The target is a bacterial VapC45 PIN-like domain-containing protein.

Target sequence: MKKLLFDENISQRLVEFVNRESRLVEMAHIRQRGWSGLPDNQWIPKATQQGFVIVTGDRNETTRGYTTADLKAMGARVILLGQFWDHLGRWERAKWLVNHIEAIVNLANGMPNGTVYLVNKRGKHRAL

Starting minibinder: QLNLEDVDISKYKGKYSKFQLAWKMLDILADKGILNIEDIDSDDELIEKYEIAYKVVKEKLKQ

Folding the sequences together gives this model.
């Protein structure tokens, strides 16, 4: 079973609640790990080495220093939430995550190293 | 203040997970105008309401 690490763009309290009550897989948040504020080139390799699949709504890779090609080359497993995520409010983001968490876990369990998936509002994915 | 015990989720039993049922319960209250989504201005407040709904779902499914 793969374990999930959620980026700061996703509510820490929501992740903690779903982790505690679902018991689907280990789910952690970047703040729980003490990695908040670290640049991507420091925390992403650590998360990858520890076996996490990274879930994030932040698609602006150039601001954070990693491209999709960089993520794949280092062996990371990343689920990017598509552009729809930027347009959801607090209520809709929480609802979406709860409604799709099982699908995200199932997707994560099948991810090879060096895979980046883009997930749309309907929960469908494509490889980047 | 929310009267979640009176929300009927029986027709959704078996179709949705507990997580989804709790959210469905909140959707019903929002659709009826009892819960005002726009008044929720923090993640803490949102999760507090969701936790209450989730607890009610757990109790209903025990029966």
């Amino acid at each position: 079973m793969k374990k999930l690490l959620f980026d700061e763009n996703i509510s820490q309290r929501l992740v903690e609640f779903v982790n505690r009550e679902s018991r689907l897989v280990e789910m952690a948040h970047i703040r729980q790990r003490g990695w908040s504020g670290l640049p991507d080139n420091q925390w992403i390799p650590k998360a990858t080495q520890q076996g996490f699949v990274i879930v994030t709504g932040d698609r602006n890779e150039t601001t954070r220093g990693y491209t999709t090609a960089d993520l794949k080359a280092m062996g990371a497993r990343v689920i990017l939430l598509g552009q729809f995520w930027d347009h959801l409010g607090r209520w809709e983001r929480a609802k979406w995550l709860v409604n799709h968490i099982e699908a995200i876990v199932n997707l994560a369990n099948g991810m090879p190293n060096g895979t980046v998936y883009l997930v749309n509002k309907r929960g469908k994915h494509r490889a980047l | 203040q929310l009267n979640l015990e009176d929300v009927d989720i029986s027709k959704y039993k078996g179709k949705y997970s507990k997580f989804q049922l709790a959210w469905k319960m909140l959707d019903i209250l929002a659709d009826k105008g009892i819960l005002n989504i726009e008044d929720i201005d923090s993640d803490d407040e949102l999760i507090e309401k969701y936790e209450i709904a989730y607890k009610v779902v757990k109790e209903k499914l025990k029966q």

Every structure and every effect on binding described here is a computational prediction, not a measurement.

We begin with Glu51Tyr, which yields a binder predicted to grip the target about as firmly as the starting design. On the binder's second helix, Glu51 lies against target Phe17 and forms a salt bridge with Arg20. Tyrosine keeps the Phe17 contact, leans on Glu21, and hydrogen-bonds to Arg20 and Glu21. These gains, along with small shifts elsewhere, may simply offset the lost charge pair. The starting design remains the current lead.

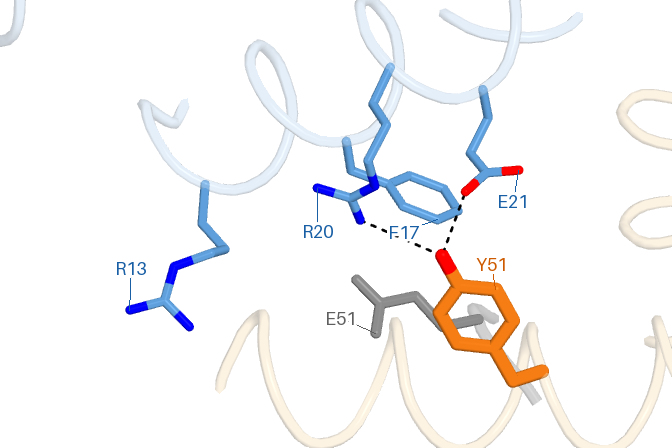
Glu51Tyr near target Arg13, Phe17, Arg20 and Glu21, with the old side chain in gray, the new one in orange and target residues in blue. These views use one predicted model apiece and draw its polar contacts as dashes; a bond that most other predictions lack is treated as absent in the text.

Now, when it comes to Ile47Met, predicted binding gets better. Ile47, also on the second helix, rests against target Arg13 and Leu14. Methionine holds on to both and reaches Phe17 as well, so a longer, more flexible side chain seems to fit this largely hydrophobic patch more fully. Nearby, the binder's Glu51 switches its salt bridge from target Arg20 to Arg13. We carry Met47 forward in the current lead.

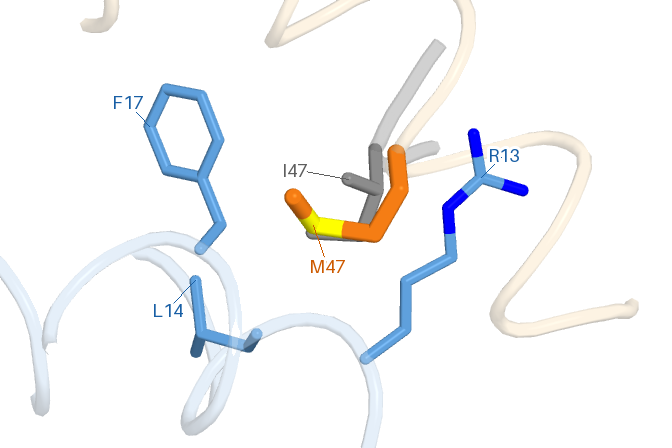
Ile47Met beside target Arg13, Leu14 and Phe17.

Adding Met47Asp to the binder should make binding much weaker. The complex can no longer be modelled with confidence, so we have no new contacts to inspect. Although target Arg13 offers a positive charge nearby, a short carboxylate is probably a poor substitute for a nonpolar side chain against Leu14 and Phe17. Met47 stays.

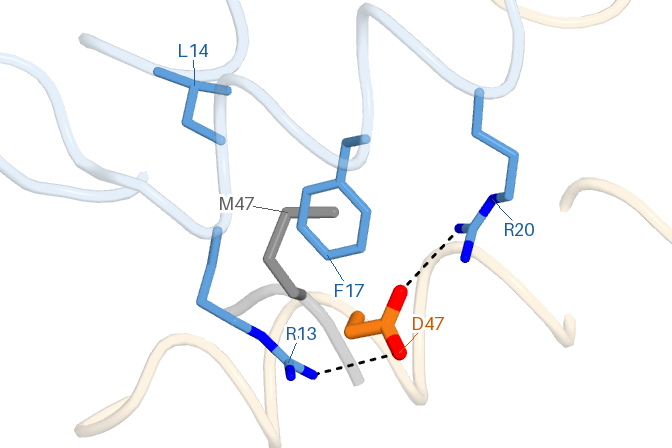
Met47Asp with target Arg13, Leu14, Phe17 and Arg20.

The binder is next changed by Asp27Asn, Glu48Met and Glu51Lys together. What follows for predicted binding is severe impairment, with no reliable placement on the target. In the current lead, Asp27 on the first helix pairs with target Lys95, while Glu48 grazes Arg13 and Glu51 forms a salt bridge with it. Removing these acids and putting a lysine near the arginine plausibly spoils the charge match, though we cannot single out one edit. None is kept.

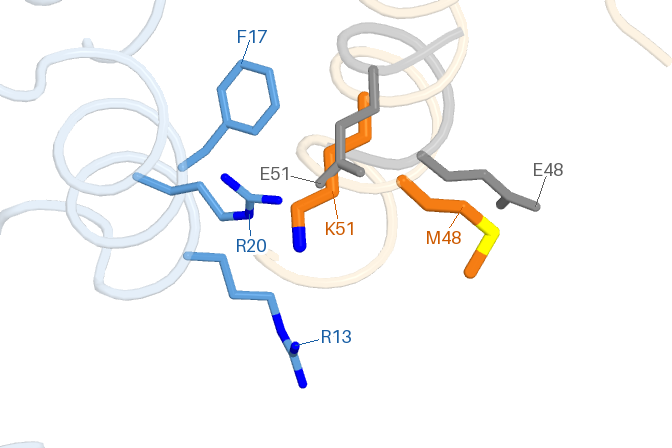
Glu51Lys and Glu48Met near target Arg13, Phe17 and Arg20.

Given Ile37Ser, the variant is expected to roughly equal the current lead in binding the target. Ile37 sits in the loop between the binder's helices and touches target Trp91. The small, polar serine still touches that ring, although binder Leu46 loses contact with target Ala94. Several other binder residues surround Trp91, which may be why bulk at this position matters little. We stay with isoleucine.

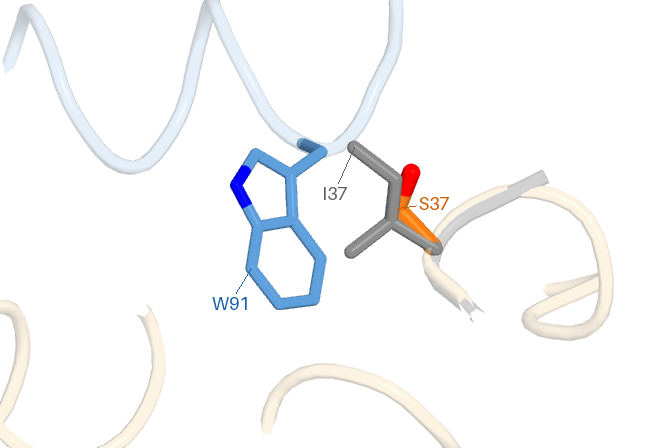
Ile37Ser next to target Trp91.

A change is made to the binder: Asp44Met. The predicted outcome for binding is a steep decline. Asp44, near the beginning of the second helix, holds target Arg13 through a salt bridge and a hydrogen bond involving the backbone. Methionine cannot supply the negative charge, which is a likely cause, but its modelled complex is too uncertain to show what happens instead. The current lead stands.

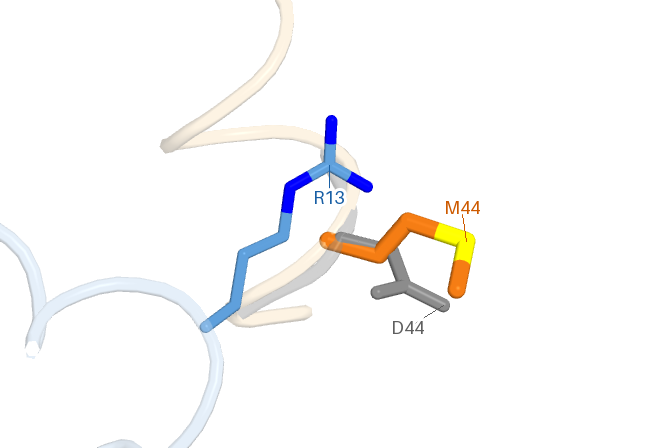
Asp44Met beside target Arg13.

At the same position, Asp44Trp yields a binder predicted to grip the target less firmly than the current lead. The backbone hydrogen bond survives and the tryptophan lies against target Arg13, but the salt bridge is gone, and binder Phe19 slips away from target Val18. An aromatic ring can interact favorably with arginine, perhaps explaining why this costs less than methionine. Both results suggest that the position prefers an acid, and we keep Asp44.

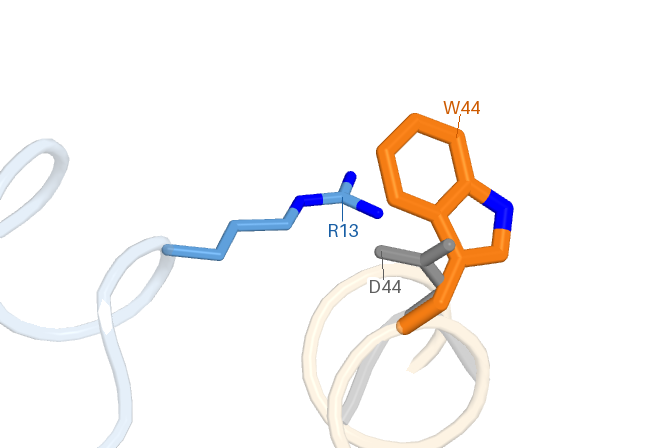
Asp44Trp beside target Arg13.

Turning to Asp27Glu, predicted binding gets much better. Both acids form a salt bridge from the first helix to target Lys95, so the local contact list hardly explains so large an effect. Elsewhere, binder Ile40 gains a backbone hydrogen bond to target Arg90, binder Glu51 recovers its bridge to target Arg20, and binder Leu46 leaves target Ala94. Perhaps the extra methylene lets the charges meet while the rest of the binder settles more comfortably. Glu27 becomes part of the current lead.

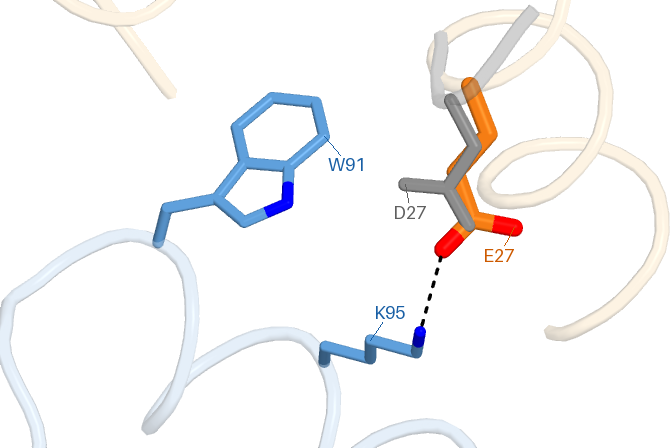
Asp27Glu near target Trp91 and Lys95.

Introducing Glu27Thr should make binding weaker. Threonine is short and uncharged, so the salt bridge to target Lys95 disappears, leaving only a glancing contact with Trp91. One turn along the helix, binder Trp23 also loses touch with target Val98. Taken with the aspartate comparison, this suggests that both charge and reach count here. We retain Glu27.

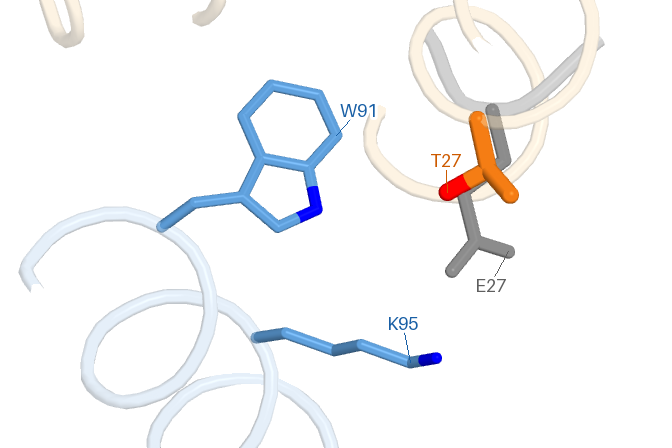
Glu27Thr near target Trp91 and Lys95.

The binder is now changed by Leu35Phe, Ser42Asn and Tyr50Trp. What follows is a large predicted impairment of binding. In the loop, Phe35 meets target Trp91 as leucine does, and Asn42, like serine, only brushes Arg90. On the second helix, Trp50 adds target Leu14 to the tyrosine's contacts with Phe17 and Val98. However, binder Trp23 loses target Val98, and binder Asp44 loses its backbone hydrogen bond to target Arg13. The larger rings may crowd the interface, but their effects are not separated, and we drop the whole set.

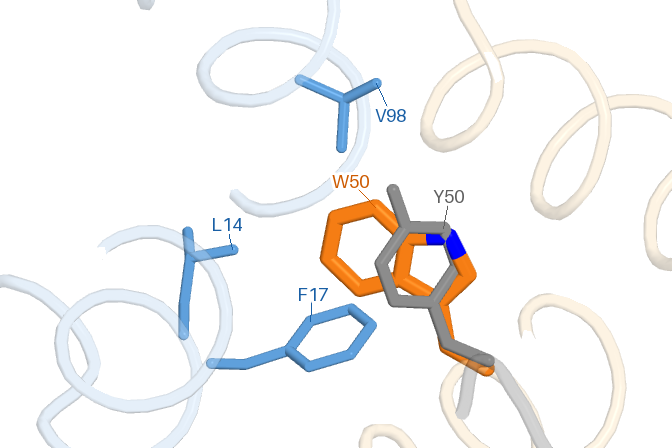
Tyr50Trp among target Leu14, Phe17 and Val98.

With Tyr54Phe, the variant is expected to match the current lead, more or less, in binding the target. Farther along the second helix, either ring sits against target Phe17 and Glu21, and no other contacts change. The tyrosine's hydroxyl apparently contributes little. We leave Tyr54 in place.

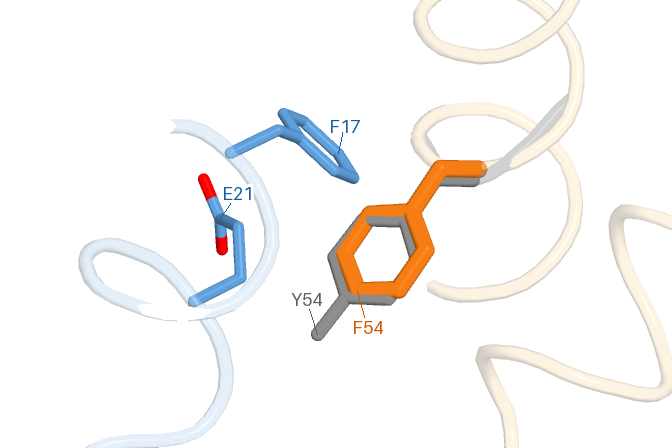
Tyr54Phe against target Phe17 and Glu21.

Three changes are made to the binder's first helix: Phe19Asn, Leu26Met and Glu27Pro. The outcome for predicted binding is a sharp decline, and no dependable binding arrangement emerges. In the current lead, Phe19 covers target Phe17, Val18, Glu21 and Ser22, Leu26 skims Trp91, and Glu27 pairs with Lys95. Asparagine gives up a broad aromatic surface, while proline removes the charge and tends to disrupt helices. Either could be costly, but this design cannot divide the blame, and we set it aside.

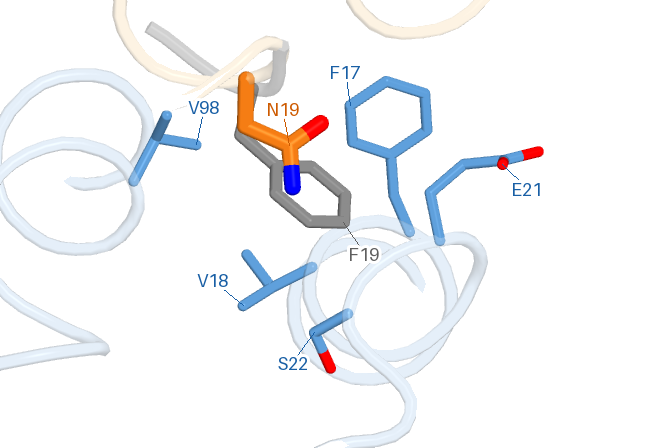
Phe19Asn with target Phe17, Val18, Glu21, Ser22 and Val98.

Combining Asp41Lys, Glu48Asp and Tyr50Phe yields a binder predicted to grip the target more firmly than the current lead. In the loop, position 41 keeps its backbone hydrogen bond to target Arg90 despite the reversed charge, though binder Asp43 loses its salt bridge to that arginine. Asp48 forms a salt bridge with target Arg13, which the glutamate only grazes. Phe50 retains target Phe17 and Val98 and adds Leu14.

The new charge pair and a fully nonpolar ring in a hydrophobic patch are both plausible contributors, but neither is isolated. Notice that Trp50 also reaches target Leu14 in a design that fares poorly, so that contact alone guarantees nothing. All three edits enter the current lead.

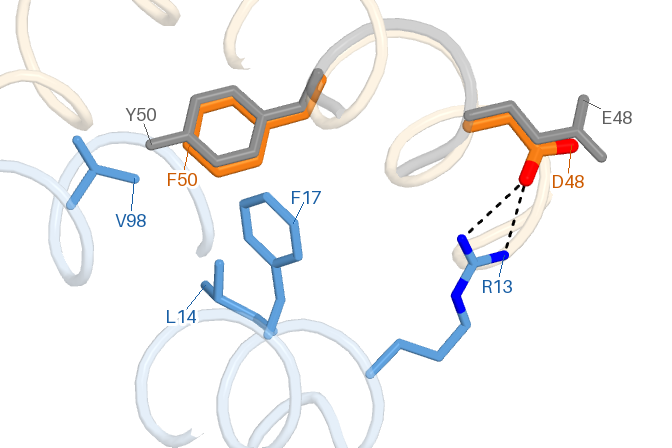
Tyr50Phe and Glu48Asp with target Arg13, Leu14, Phe17 and Val98.

When it comes to Tyr54Phe on this new background, predicted binding stays about where it was. The ring again lies against target Phe17 and Glu21. This time binder Glu51 loses its salt bridge to target Arg20, with no evident penalty. The hydroxyl once more looks dispensable, but removing it brings no advantage, so Tyr54 remains.

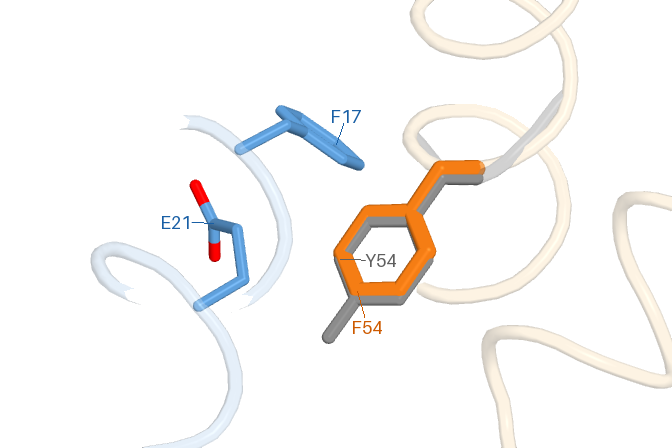
Tyr54Phe alongside target Phe17 and Glu21.

Adding Leu46Asn to the binder should make binding far weaker. Leu46, on the second helix, nestles against target Arg90 and Trp91. Asparagine leaves both and instead makes a backbone hydrogen bond to Arg13. Binder Ile40 and Asp43 lose their hydrogen bonds to target Arg90 and Ser11, respectively, and binder Gln20 parts from target Val98. Such scattered losses suggest that the leucine's nonpolar bulk helps seat the whole binder. We keep Leu46.

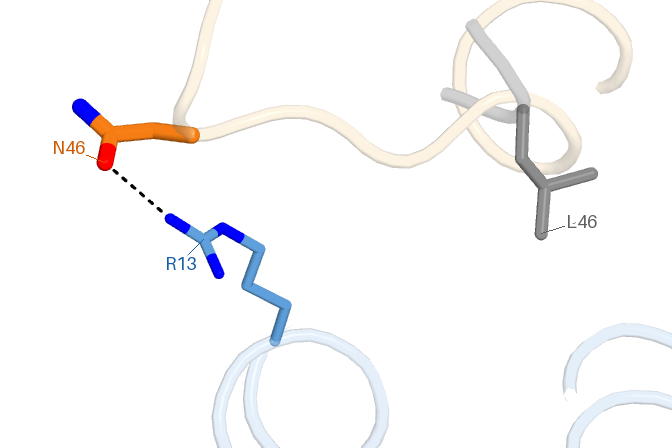
Leu46Asn near target Arg13, with the old binder overlaid on the new pose.

The binder is changed by Ser17Gly, Leu26Ala and Leu35Ile. What follows for predicted binding is impairment. In the loop before the first helix, glycine gives up the serine's faint contact with target Glu102. Ala26 lies closer against target Trp91 than leucine does, but Ile35 loses steady contact with the target.

Binder Lys15 and Tyr16 pick up new contacts, while binder Ile40 and Leu46 let go of target Arg90 and binder Asp44 loses its backbone hydrogen bond to target Arg13. The binder seems to shift at the expense of more useful interactions, though we cannot say which edit drives this. These edits are not kept.

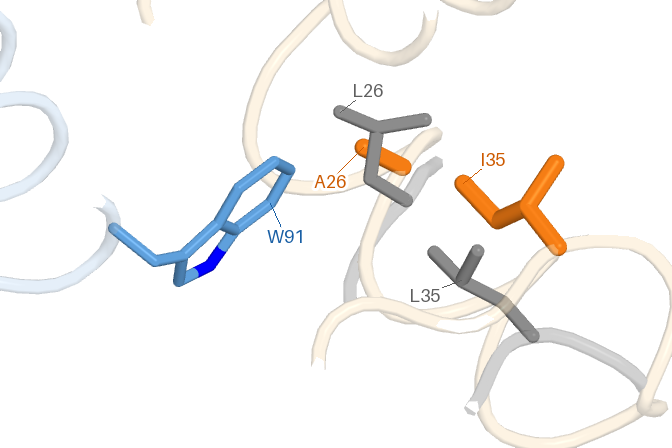
Leu26Ala and Leu35Ile around target Trp91.

That leaves the design carrying Asp27Glu, Asp41Lys, Ile47Met, Glu48Asp and Tyr50Phe as the best overall, predicted to bind far better than the start and with a confidently modelled interface.

Final sequence: QLNLEDVDISKYKGKYSKFQLAWKMLEILADKGILNIEDIKSDDELMDKFEIAYKVVKEKLKQ

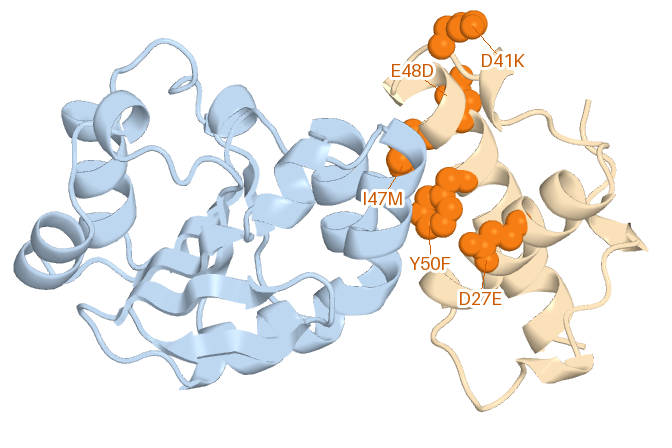
The whole final complex, with the target in pale blue, the binder in pale orange and side chains that differ from the start as orange spheres.

So what does this target want? The predictions favor a hydrophobic core bordered by acids. On the binder, Met47 and Phe50 cover target Leu14 and Phe17, with Phe19 and Tyr54 adding rings against Phe17. Binder Trp23, Leu35, Ile40 and Leu46 gather around target Trp91. The clearest single-edit evidence supports a flexible hydrophobic side chain at position 47 and nonpolar bulk at 46.

Around that core, the predictions favor glutamate at binder position 27, reaching target Lys95, and aspartate at 44, facing target Arg13. Binder Asp48 and Glu51 also pair with that arginine, although the benefit of Asp48, like that of Phe50, is not established alone. There is some freedom too: position 37 accepts serine, 54 accepts either phenylalanine or tyrosine, and 51 tolerates tyrosine in the starting design.

The modelled outcomes argue against short polar or charged side chains at binder positions 46 and 47, and against removing the acids at 27 and 44. More tentatively, since these edits come in groups, they discourage losing the ring at 19, placing proline in the first helix, putting lysine at 51, or enlarging the side chains at 35 and 50 together.